The target is an FMN-binding domain-containing protein from Eubacteriales, possibly a single domain of it. Its binding site consists mainly of loops, with contributions from nearby helices and strands.

Target sequence: MSVCLLVALTACGGTSQSKLQDGTYEGQSTPDSRGGYGIVKIEVKDGKIESAEFLQYNADGSLKDESYGKDSGEENYKKAQAALEASKQYAEKLVETQDVEKVDSITGATSSWKAFQEAAKDALAKAKGGK

The binder is an antibody Fv with this starting sequence: VH: EVQLVQSGAEVKKPGESLKISCKGSGYSFTNLIIGWVRQMPGKGLEWMGYIHFRMNFARYSEKFKVQVTISADKSISTAYLQWSSLKASDTAMYYCARMTSYYSVDKYLDVWGQGTLVTVSS VL: DIVMTQTPLSLSVTPGQPASISCRSSQSSDDDDEPLFAHWYLQKPGQSPQLLIYETSNRFSGVPDRFSGSGSGTDFTLKISRVEAEDVGVYYCMQPYSDSTTFGQGTKVEIK

Here is the predicted structure of the unmutated complex.
Amino acid sequence: MSVCLLVALTACGGTSQSKLQDGTYEGQSTPDSRGGYGIVKIEVKDGKIESAEFLQYNADGSLKDESYGKDSGEENYKKAQAALEASKQYAEKLVETQDVEKVDSITGATSSWKAFQEAAKDALAKAKGGK
Amino acid sequence: EVQLVQSGAEVKKPGESLKISCKGSGYSFTNLIIGWVRQMPGKGLEWMGYIHFRMNFARYSEKFKVQVTISADKSISTAYLQWSSLKASDTAMYYCARMTSYYSVDKYLDVWGQGTLVTVSS
Amino acid sequence: DIVMTQTPLSLSVTPGQPASISCRSSQSSDDDDEPLFAHWYLQKPGQSPQLLIYETSNRFSGVPDRFSGSGSGTDFTLKISRVEAEDVGVYYCMQPYSDSTTFGQGTKVEIK
Repeated sequence: MSVCLLVALTACGGTSQSKLQDGTYEGQSTPDSRGGYGIVKIEVKDGKIESAEFLQYNADGSLKDESYGKDSGEENYKKAQAALEASKQYAEKLVETQDVEKVDSITGATSSWKAFQEAAKDALAKAKGGK
Repeated sequence: EVQLVQSGAEVKKPGESLKISCKGSGYSFTNLIIGWVRQMPGKGLEWMGYIHFRMNFARYSEKFKVQVTISADKSISTAYLQWSSLKASDTAMYYCARMTSYYSVDKYLDVWGQGTLVTVSS
Repeated sequence: DIVMTQTPLSLSVTPGQPASISCRSSQSSDDDDEPLFAHWYLQKPGQSPQLLIYETSNRFSGVPDRFSGSGSGTDFTLKISRVEAEDVGVYYCMQPYSDSTTFGQGTKVEIK
């Protein structure tokens, strides 16, 4: 049964499960009901996600940055900025877990989570040798 | 001055196809979202969906998802609403409107077309 | 699906008197990281709708200051401090909600 352990290590061969091809890839979500969308950029090295970035865009194609929500009043601005800040964790969690299905939604950033999921899956599909 | 000009009124029979248009002027359409709104005779406003010119992506309300096609031709700054087979229940006024969003990020309809009356009768 | 309920559905107002229209959403939001607003439109007889109030309380360009909007959560109000003859028509609230952007049923305002 010692051979089973060696076979289990071979069967656990993350190389066959990883199937990510090295390179940089970009995925994009579909627009939401307000026309906003997200982009996930990943770098794959040695079959693993080395880095990831999640960028969120307004309907007009401008980046959601420190101005996001500024004209909606102070309370709404704080909520919009808190959501934007919290959503930065999604890319970090993708790198940590190596699995988009293990990136859970964060209270106060659920809309961002939906955009992240779509964009990340799009990027990963391309990295798996997708056309 | 931003304007949306819609195609003229239509009188059709059940089963016929139809494509109505909404042409914009006075600004760039590359960053536009154009929505469509139905108003049945004597009734209120109903959201149908939008076309995102930049992404060439149409999003539909569930009620209209299989009943109409929303599309655009960026080269002539024009959005379209299309039926493959009209029903008498499609008799209504149809408005296009610009959906705007910037720092505030919510959607509202700031420029409206004049409307296109579609009458479907035997 | 979100239902936007307007009350009243009809108003008959003496010229110069105030009017108030309520709009209530059946849900507060399915998305807790974005602001929830109401937008208000007026459709005058024989005309296209026109924007009056955006993002709950902001008057659109050219809208008289007798129109004001307020509210939060699921409850929004449009007020006309002194109704004039040109204010007749049907008033609609609108609220985006995920894939179910919805207009209220409309409130018809008439001069008595």

HC and LC mark the binder's heavy and light chains, each numbered sequentially from its first residue. All complexes here are modeled, and the binding outcomes drawn from them are predictions, not measurements.

At the start, the HC loops meet the target around P31, A59 and Y68, while the first LC loop, CDR-L1, meets target N76 and the stretch from G108 to S111. Both chains reach target R34. Each candidate is made from the best design so far, called the parent, and compared with it.

## Candidate 1

Is the variant with HC H52D and LC F37V predicted to be the better binder? No, it is predicted worse. In the parent, HC H52 in CDR-H2 rests against target P31 and hydrogen-bonds to the backbone of G35 and A59, while LC F37 touches target N76. The smaller replacements may fall short of these partners, but the variant has no reliable pose to show it.

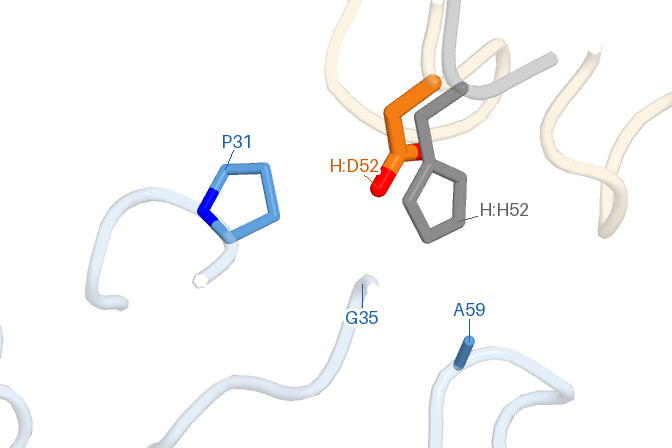
HC H52D with target P31, G35 and A59, showing the old side chain in gray, the new one in orange and target residues in blue. These views use one predicted model apiece and draw its polar contacts as dashes; the description keeps to bonds found in a majority of the models.

## Candidate 2

Are HC F57S, HC S104Q, LC D32L and LC E34Q likely to harm binding? Yes, the predicted harm is large. They remove HC F57's ring from target T30 and P31, LC D32's hydrogen-bonding group from target G108 and T110, and the charge that pairs LC E34 with target R34. HC S104 only grazes the target. With no trustworthy pose, any of these could be responsible.

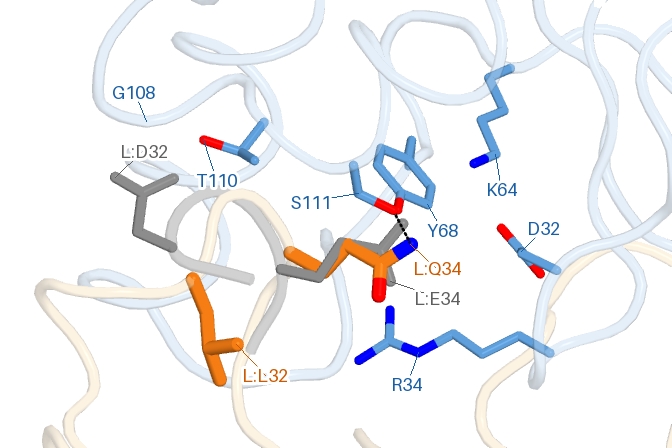
LC E34Q and LC D32L, with target residues including R34, G108 and T110.

## Candidate 3

What is the verdict on HC F57L with LC D33I? The pair is predicted to be strongly detrimental. LC D33 lies along target G108, A109 and S111 and hydrogen-bonds to the S111 backbone, which an isoleucine side chain cannot do. Leucine at HC 57 offers target P31 no aromatic face. Both losses are plausible causes, though the new contacts are uncertain.

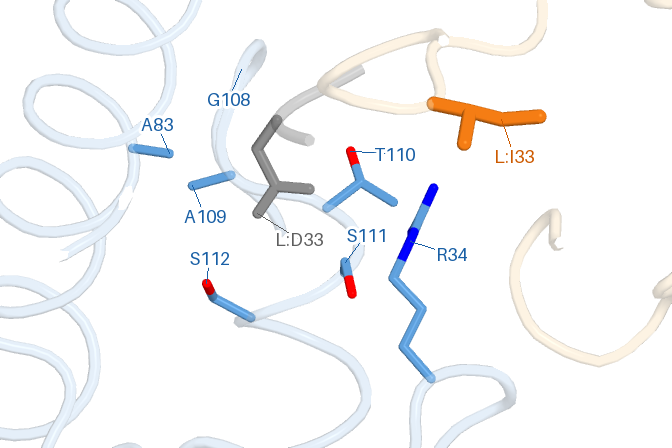
LC D33I, overlaid on the parent's pose, with target residues including G108 through S112.

## Candidate 4

Do HC Y103W and HC S104R make a tighter or a looser binder than the parent? Much looser, by prediction. In CDR-H3, HC Y103 sits against target S67 and D71 and shares a backbone hydrogen bond with G69, while HC S104 skims target D71 and S72. Enlarging both may crowd the loop, although the variant cannot be placed with confidence.

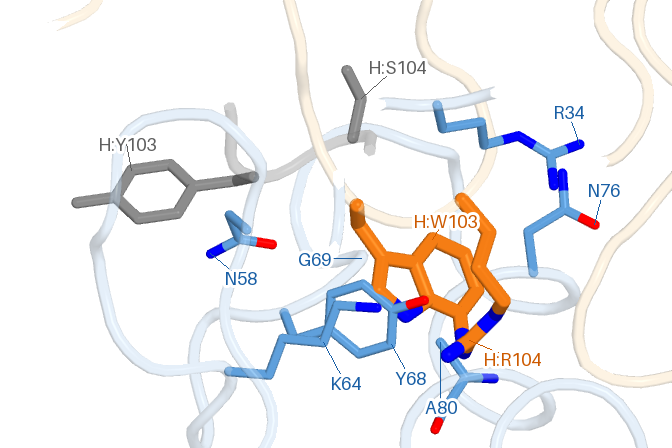
HC Y103W and HC S104R, overlaid on the parent's pose, with target residues including Y68, G69 and N76.

## Candidate 5

Is the variant with HC R59I and LC E34Y predicted to bind better? No, it is predicted worse. HC R59 hydrogen-bonds to the backbone of target P31 and leans on target D32, and LC E34 forms a salt bridge with target R34. No dependable pose emerges, but the new side chains can supply neither that hydrogen bond nor that charge.

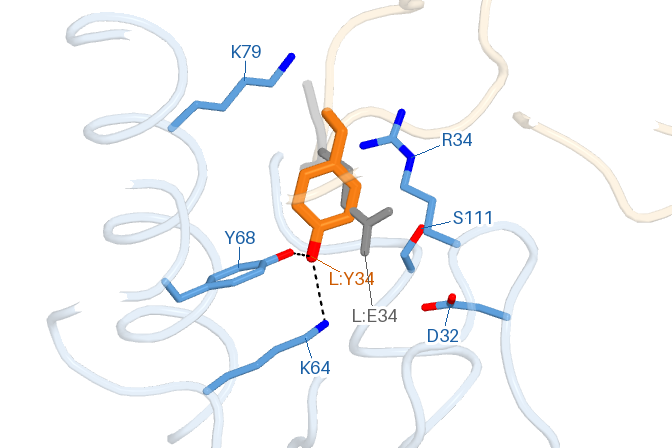
LC E34Y, with target residues including R34, Y68 and S111.

## Candidate 6

Is binding likely to suffer from HC R59T, HC Y102F, LC E34A and LC D99I? Yes, it is expected to suffer badly. HC Y102 makes only glancing contact with target N58 and D71, as does LC D99 with target S33. Suspicion therefore falls on shortening HC R59 and LC E34, which hold target P31 and R34, but the pose is unresolved and no edit is isolated.

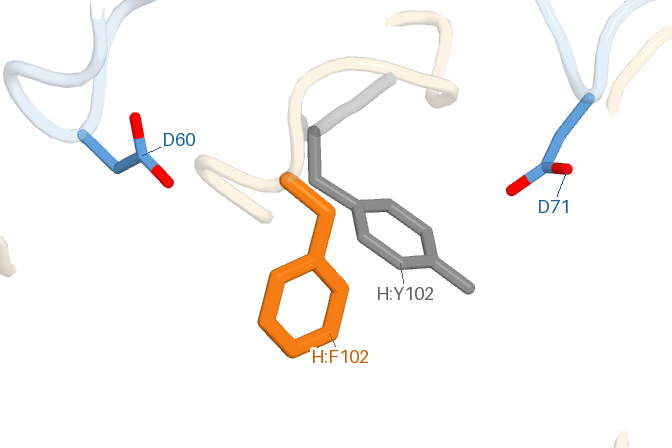
HC Y102F, overlaid on the parent's pose, with target D60 and D71.

## Candidate 7

What is the verdict on HC H52D with LC D33H? The computed effect is very detrimental. Both original side chains hydrogen-bond to target backbone, HC H52 at G35 and A59 and LC D33 at S111. Such bonds need well-placed donors and acceptors, so changing shape and charge may disrupt them. The variant's own contacts remain unknown.

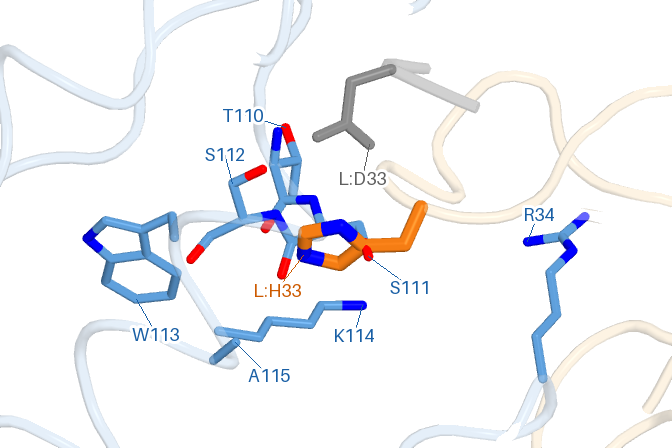
LC D33H, overlaid on the parent's pose, with target R34 and T110 through A115.

## Candidate 8

Is binding tighter or looser with HC S104D and LC D33E? It is predicted to be far looser. Glutamate keeps the charge at LC 33, but its extra length may misalign the bond to target S111. Aspartate at HC 104 may be repelled by nearby target D71. Without a credible pose, both explanations are inferences.

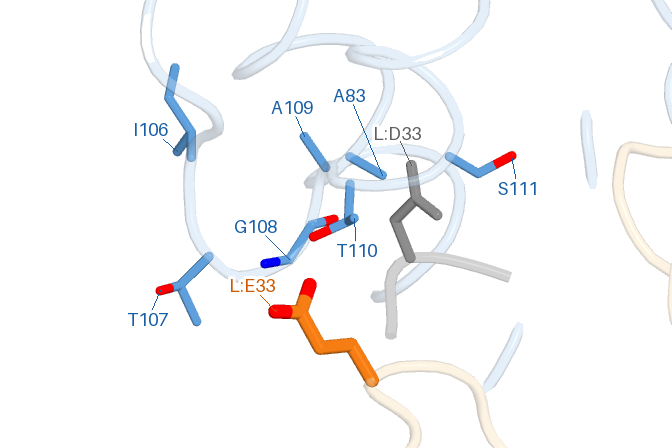
LC D33E, overlaid on the parent's pose, with target A83 and I106 through S111.

## Candidate 9

Do HC M55L and LC D32P give a better predicted binder? No, a comparable one, so the starting design remains the parent. Leucine at HC 55 keeps contact with target P31 and Y37 but loses Q28. Proline at LC 32 rests on target G108, giving up hydrogen bonds to G108 and T110. HC Y103 also loses its bond to target G69, and LC D33 its contact with target A109. The contacts do not explain why these losses are tolerated.

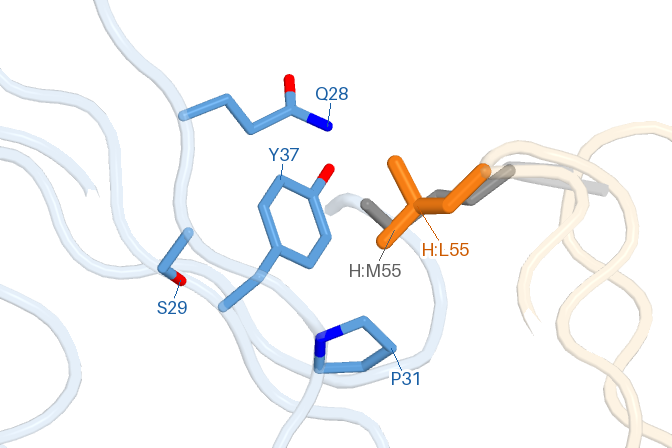
HC M55L with target Q28, S29, P31 and Y37.

## Candidate 10

Are HC F57I and HC S104R likely to be harmful? Yes, a large loss of binding is predicted. Branched isoleucine may fit target T30 and P31 less well than a flat ring. Arginine at HC 104 could attract target D71, yet may be too bulky there. The modeled arrangement is too uncertain to decide.

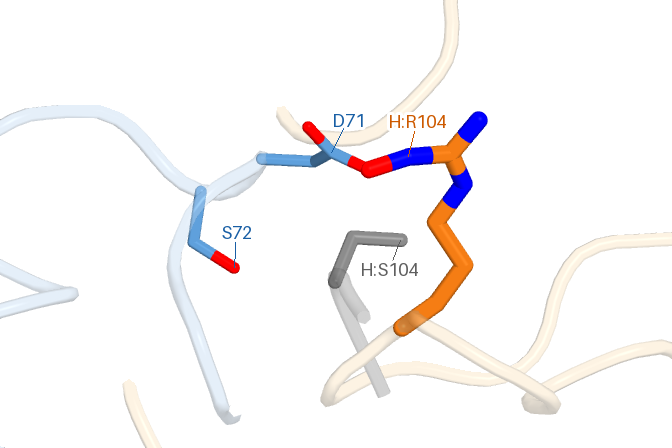
HC S104R with target D71 and S72.

## Candidate 11

What is the verdict on LC D32N with LC F37Y? They are predicted to be detrimental. Asparagine removes the charge from a side chain that hydrogen-bonds to target G108 and T110, and tyrosine adds a hydroxyl to the ring against target N76. Weaker hydrogen bonds or crowding could follow, but there is no firm pose to check.

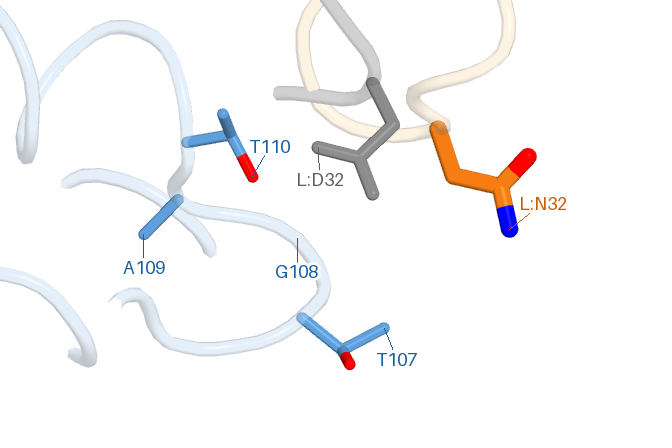
LC D32N with target T107 through T110.

## Candidate 12

Relative to the parent, do HC K107P and LC D31N tighten or loosen binding? They are predicted to tighten it, and this candidate becomes the parent. HC 107 trades a hydrogen bond to the target S33 backbone for packing against R34, and proline may also stiffen CDR-H3. LC 31 loses its hold on target S111 and has no steady partner.

Elsewhere, LC Y54 gains a hydrogen bond to target D71, HC N31 meets target G61 and HC R59 meets target S33, while HC H52 loses its backbone bonds. Neither edit can be credited alone.

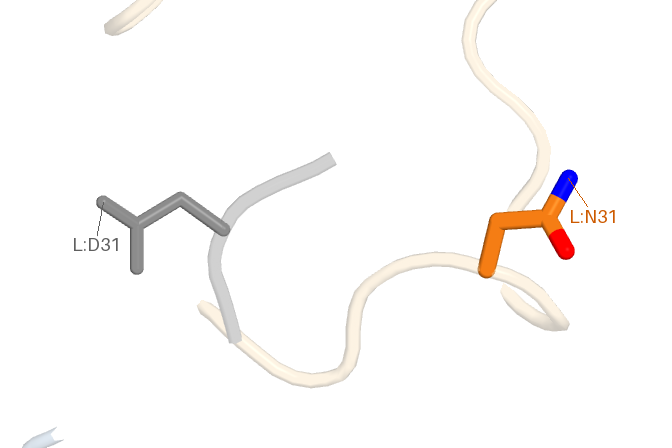
LC D31N, with the previous binder overlaid on the new pose and no target residue near enough to draw.

## Candidate 13

Is the variant with HC F57L and LC F37Q predicted to be the better binder? No, it is predicted worse. Leucine at HC 57 retains target P31 but loses T30, and glutamine at LC 37 only brushes target S72 and N76, where the parent's ring sits. Although HC H52 regains its bond to target A59, the reduced aromatic packing appears to count for more.

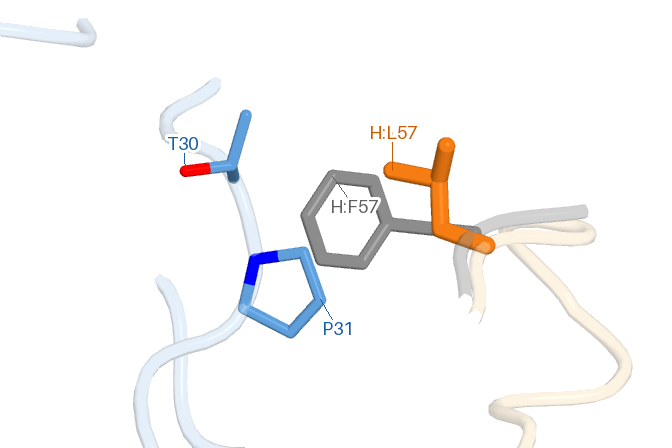
HC F57L with target T30 and P31.

## Candidate 14

Are HC H52D, HC F57M, HC Y102P and LC E55D likely to hurt binding? Yes, the expected damage is severe. The rings of HC H52 and HC F57, both against target P31, disappear. Shortening LC E55 in CDR-L2 may break its hydrogen bond to target S72, and proline at the lightly engaged HC 102 may distort CDR-H3. No convincing pose separates these possibilities.

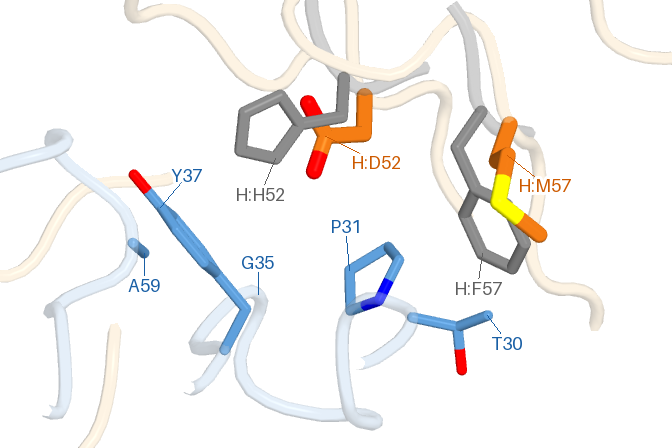
HC H52D and HC F57M with target T30, P31, G35, Y37 and A59.

## Candidate 15

What is the verdict on HC P107D with LC E34Y? The prediction is highly detrimental. HC P107 lies against target R34, whereas LC E34 only skims target R34 and S111 in this parent. An aspartate might seem to suit arginine, but proline's shape and rigidity may matter more. The tyrosine could also be at fault, and the variant's placement is unsettled.

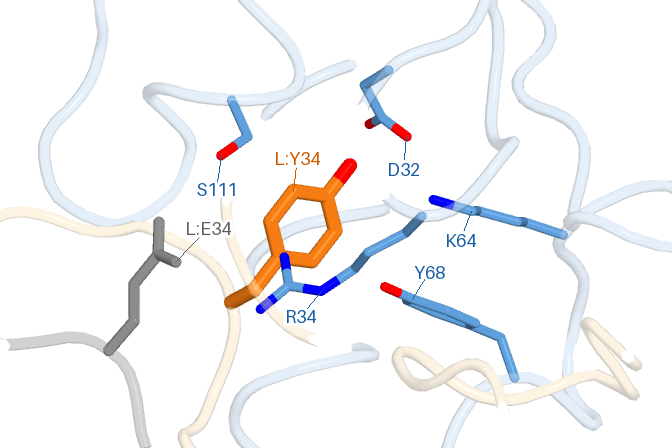
LC E34Y, overlaid on the parent's pose, with target residues including R34, Y68 and S111.

## Candidate 16

Is the variant with HC M55L and LC P96I a tighter or a looser binder? It is predicted to be much tighter, and it becomes the parent. In CDR-L3, LC I96 keeps the hydrogen bond from its backbone to target R34 and adds packing against S33 and R34. HC L55 holds target P31 and Y37 but releases Q28. Some other packing is lost, including that of HC M99 with target R34.

Since HC M55L also appears in the comparable candidate 9, nonpolar contact from LC I96 is the more tempting explanation, though neither edit is tested alone.

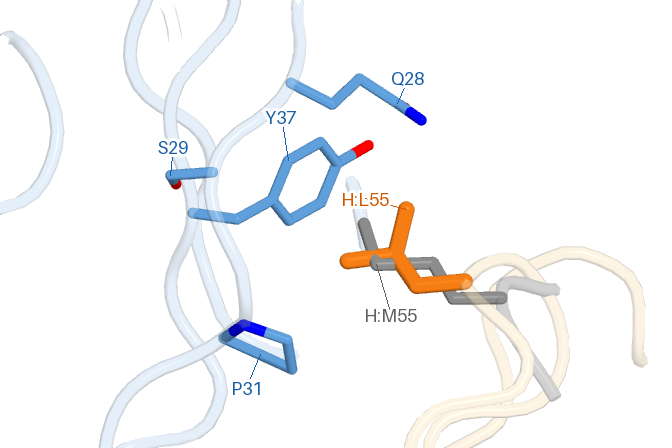
HC M55L with target Q28, S29, P31 and Y37.

## Candidate 17

Do HC H52N, LC N31D, LC E34D and LC Y97S give a better predicted binder? Yes, it is predicted better, and all four edits are kept. HC N52 exchanges contact with target P31 for a hydrogen bond to the A59 backbone. LC D31, the starting residue restored, now bonds to the backbone of target G108, A109 and T110 and to the T110 side chain. LC D34 keeps the salt bridge to target R34, while LC S97 remains marginal.

HC R54 and HC R59 also gain hydrogen bonds, to target A59 and S33 respectively. The richer polar network may explain the gain, but individual contributions are unknown.

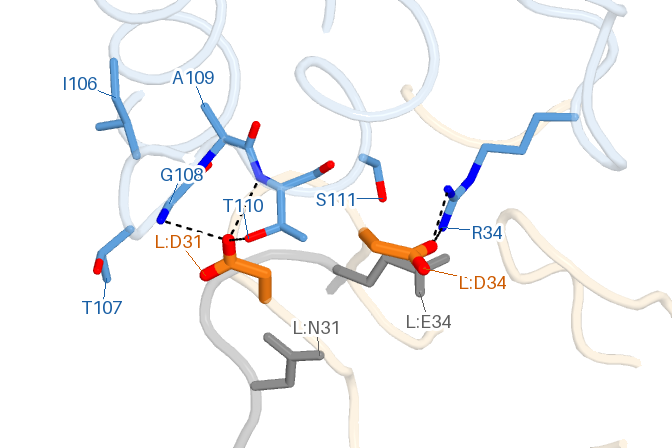
LC N31D and LC E34D with target R34 and I106 through S111.

## The resulting design

Candidate 17 is the best overall, with a confidently modeled interface and far better predicted binding than the start. It carries HC H52N, M55L and K107P, and LC E34D, P96I and Y97S.

Final sequence: VH: EVQLVQSGAEVKKPGESLKISCKGSGYSFTNLIIGWVRQMPGKGLEWMGYINFRLNFARYSEKFKVQVTISADKSISTAYLQWSSLKASDTAMYYCARMTSYYSVDPYLDVWGQGTLVTVSS VL: DIVMTQTPLSLSVTPGQPASISCRSSQSSDDDDDPLFAHWYLQKPGQSPQLLIYETSNRFSGVPDRFSGSGSGTDFTLKISRVEAEDVGVYYCMQISSDSTTFGQGTKVEIK

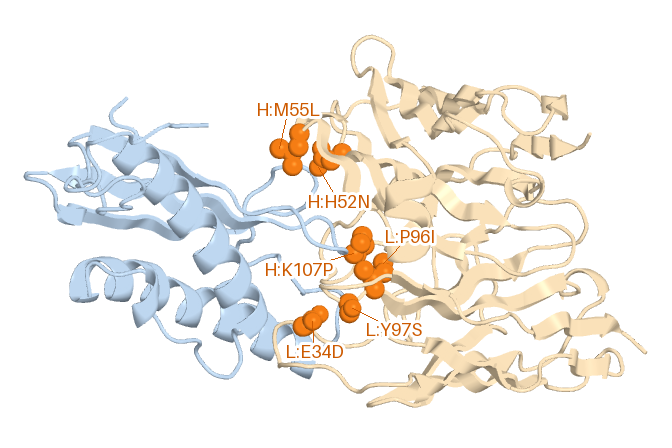
The whole final complex, with the target in pale blue, the binder in pale orange and side chains that differ from the start as orange spheres.

## What the target wants

Because every candidate combines edits, preferences at single positions are inferences. Around target R34, the predictions favor both charge and nonpolar contact: acids at HC 106 and LC 34 form salt bridges, while HC V105, HC P107 and LC I96 pack against the arginine.

Along target G108 to S112, they favor aspartates at LC 31 and LC 33. A helix begins here, and the exposed backbone NH groups typical of such places suit small carboxylates. Neighboring LC D32 pairs with target K79.

Elsewhere they favor aromatic rings: HC F57 on target T30 and P31, HC Y103 on target S67 and D71, and LC F37 on target S72 and N76. Polar side chains complete the interface, with HC N52, R54 and R59 bonding to target backbone, and LC Y54 and E55 to target D71 and S72.

The predictions disfavor combinations that replace HC F57, HC R59, LC D33 or LC F37, remove the acid at LC 34, enlarge HC S104, or put aspartate at HC 52 or HC 107.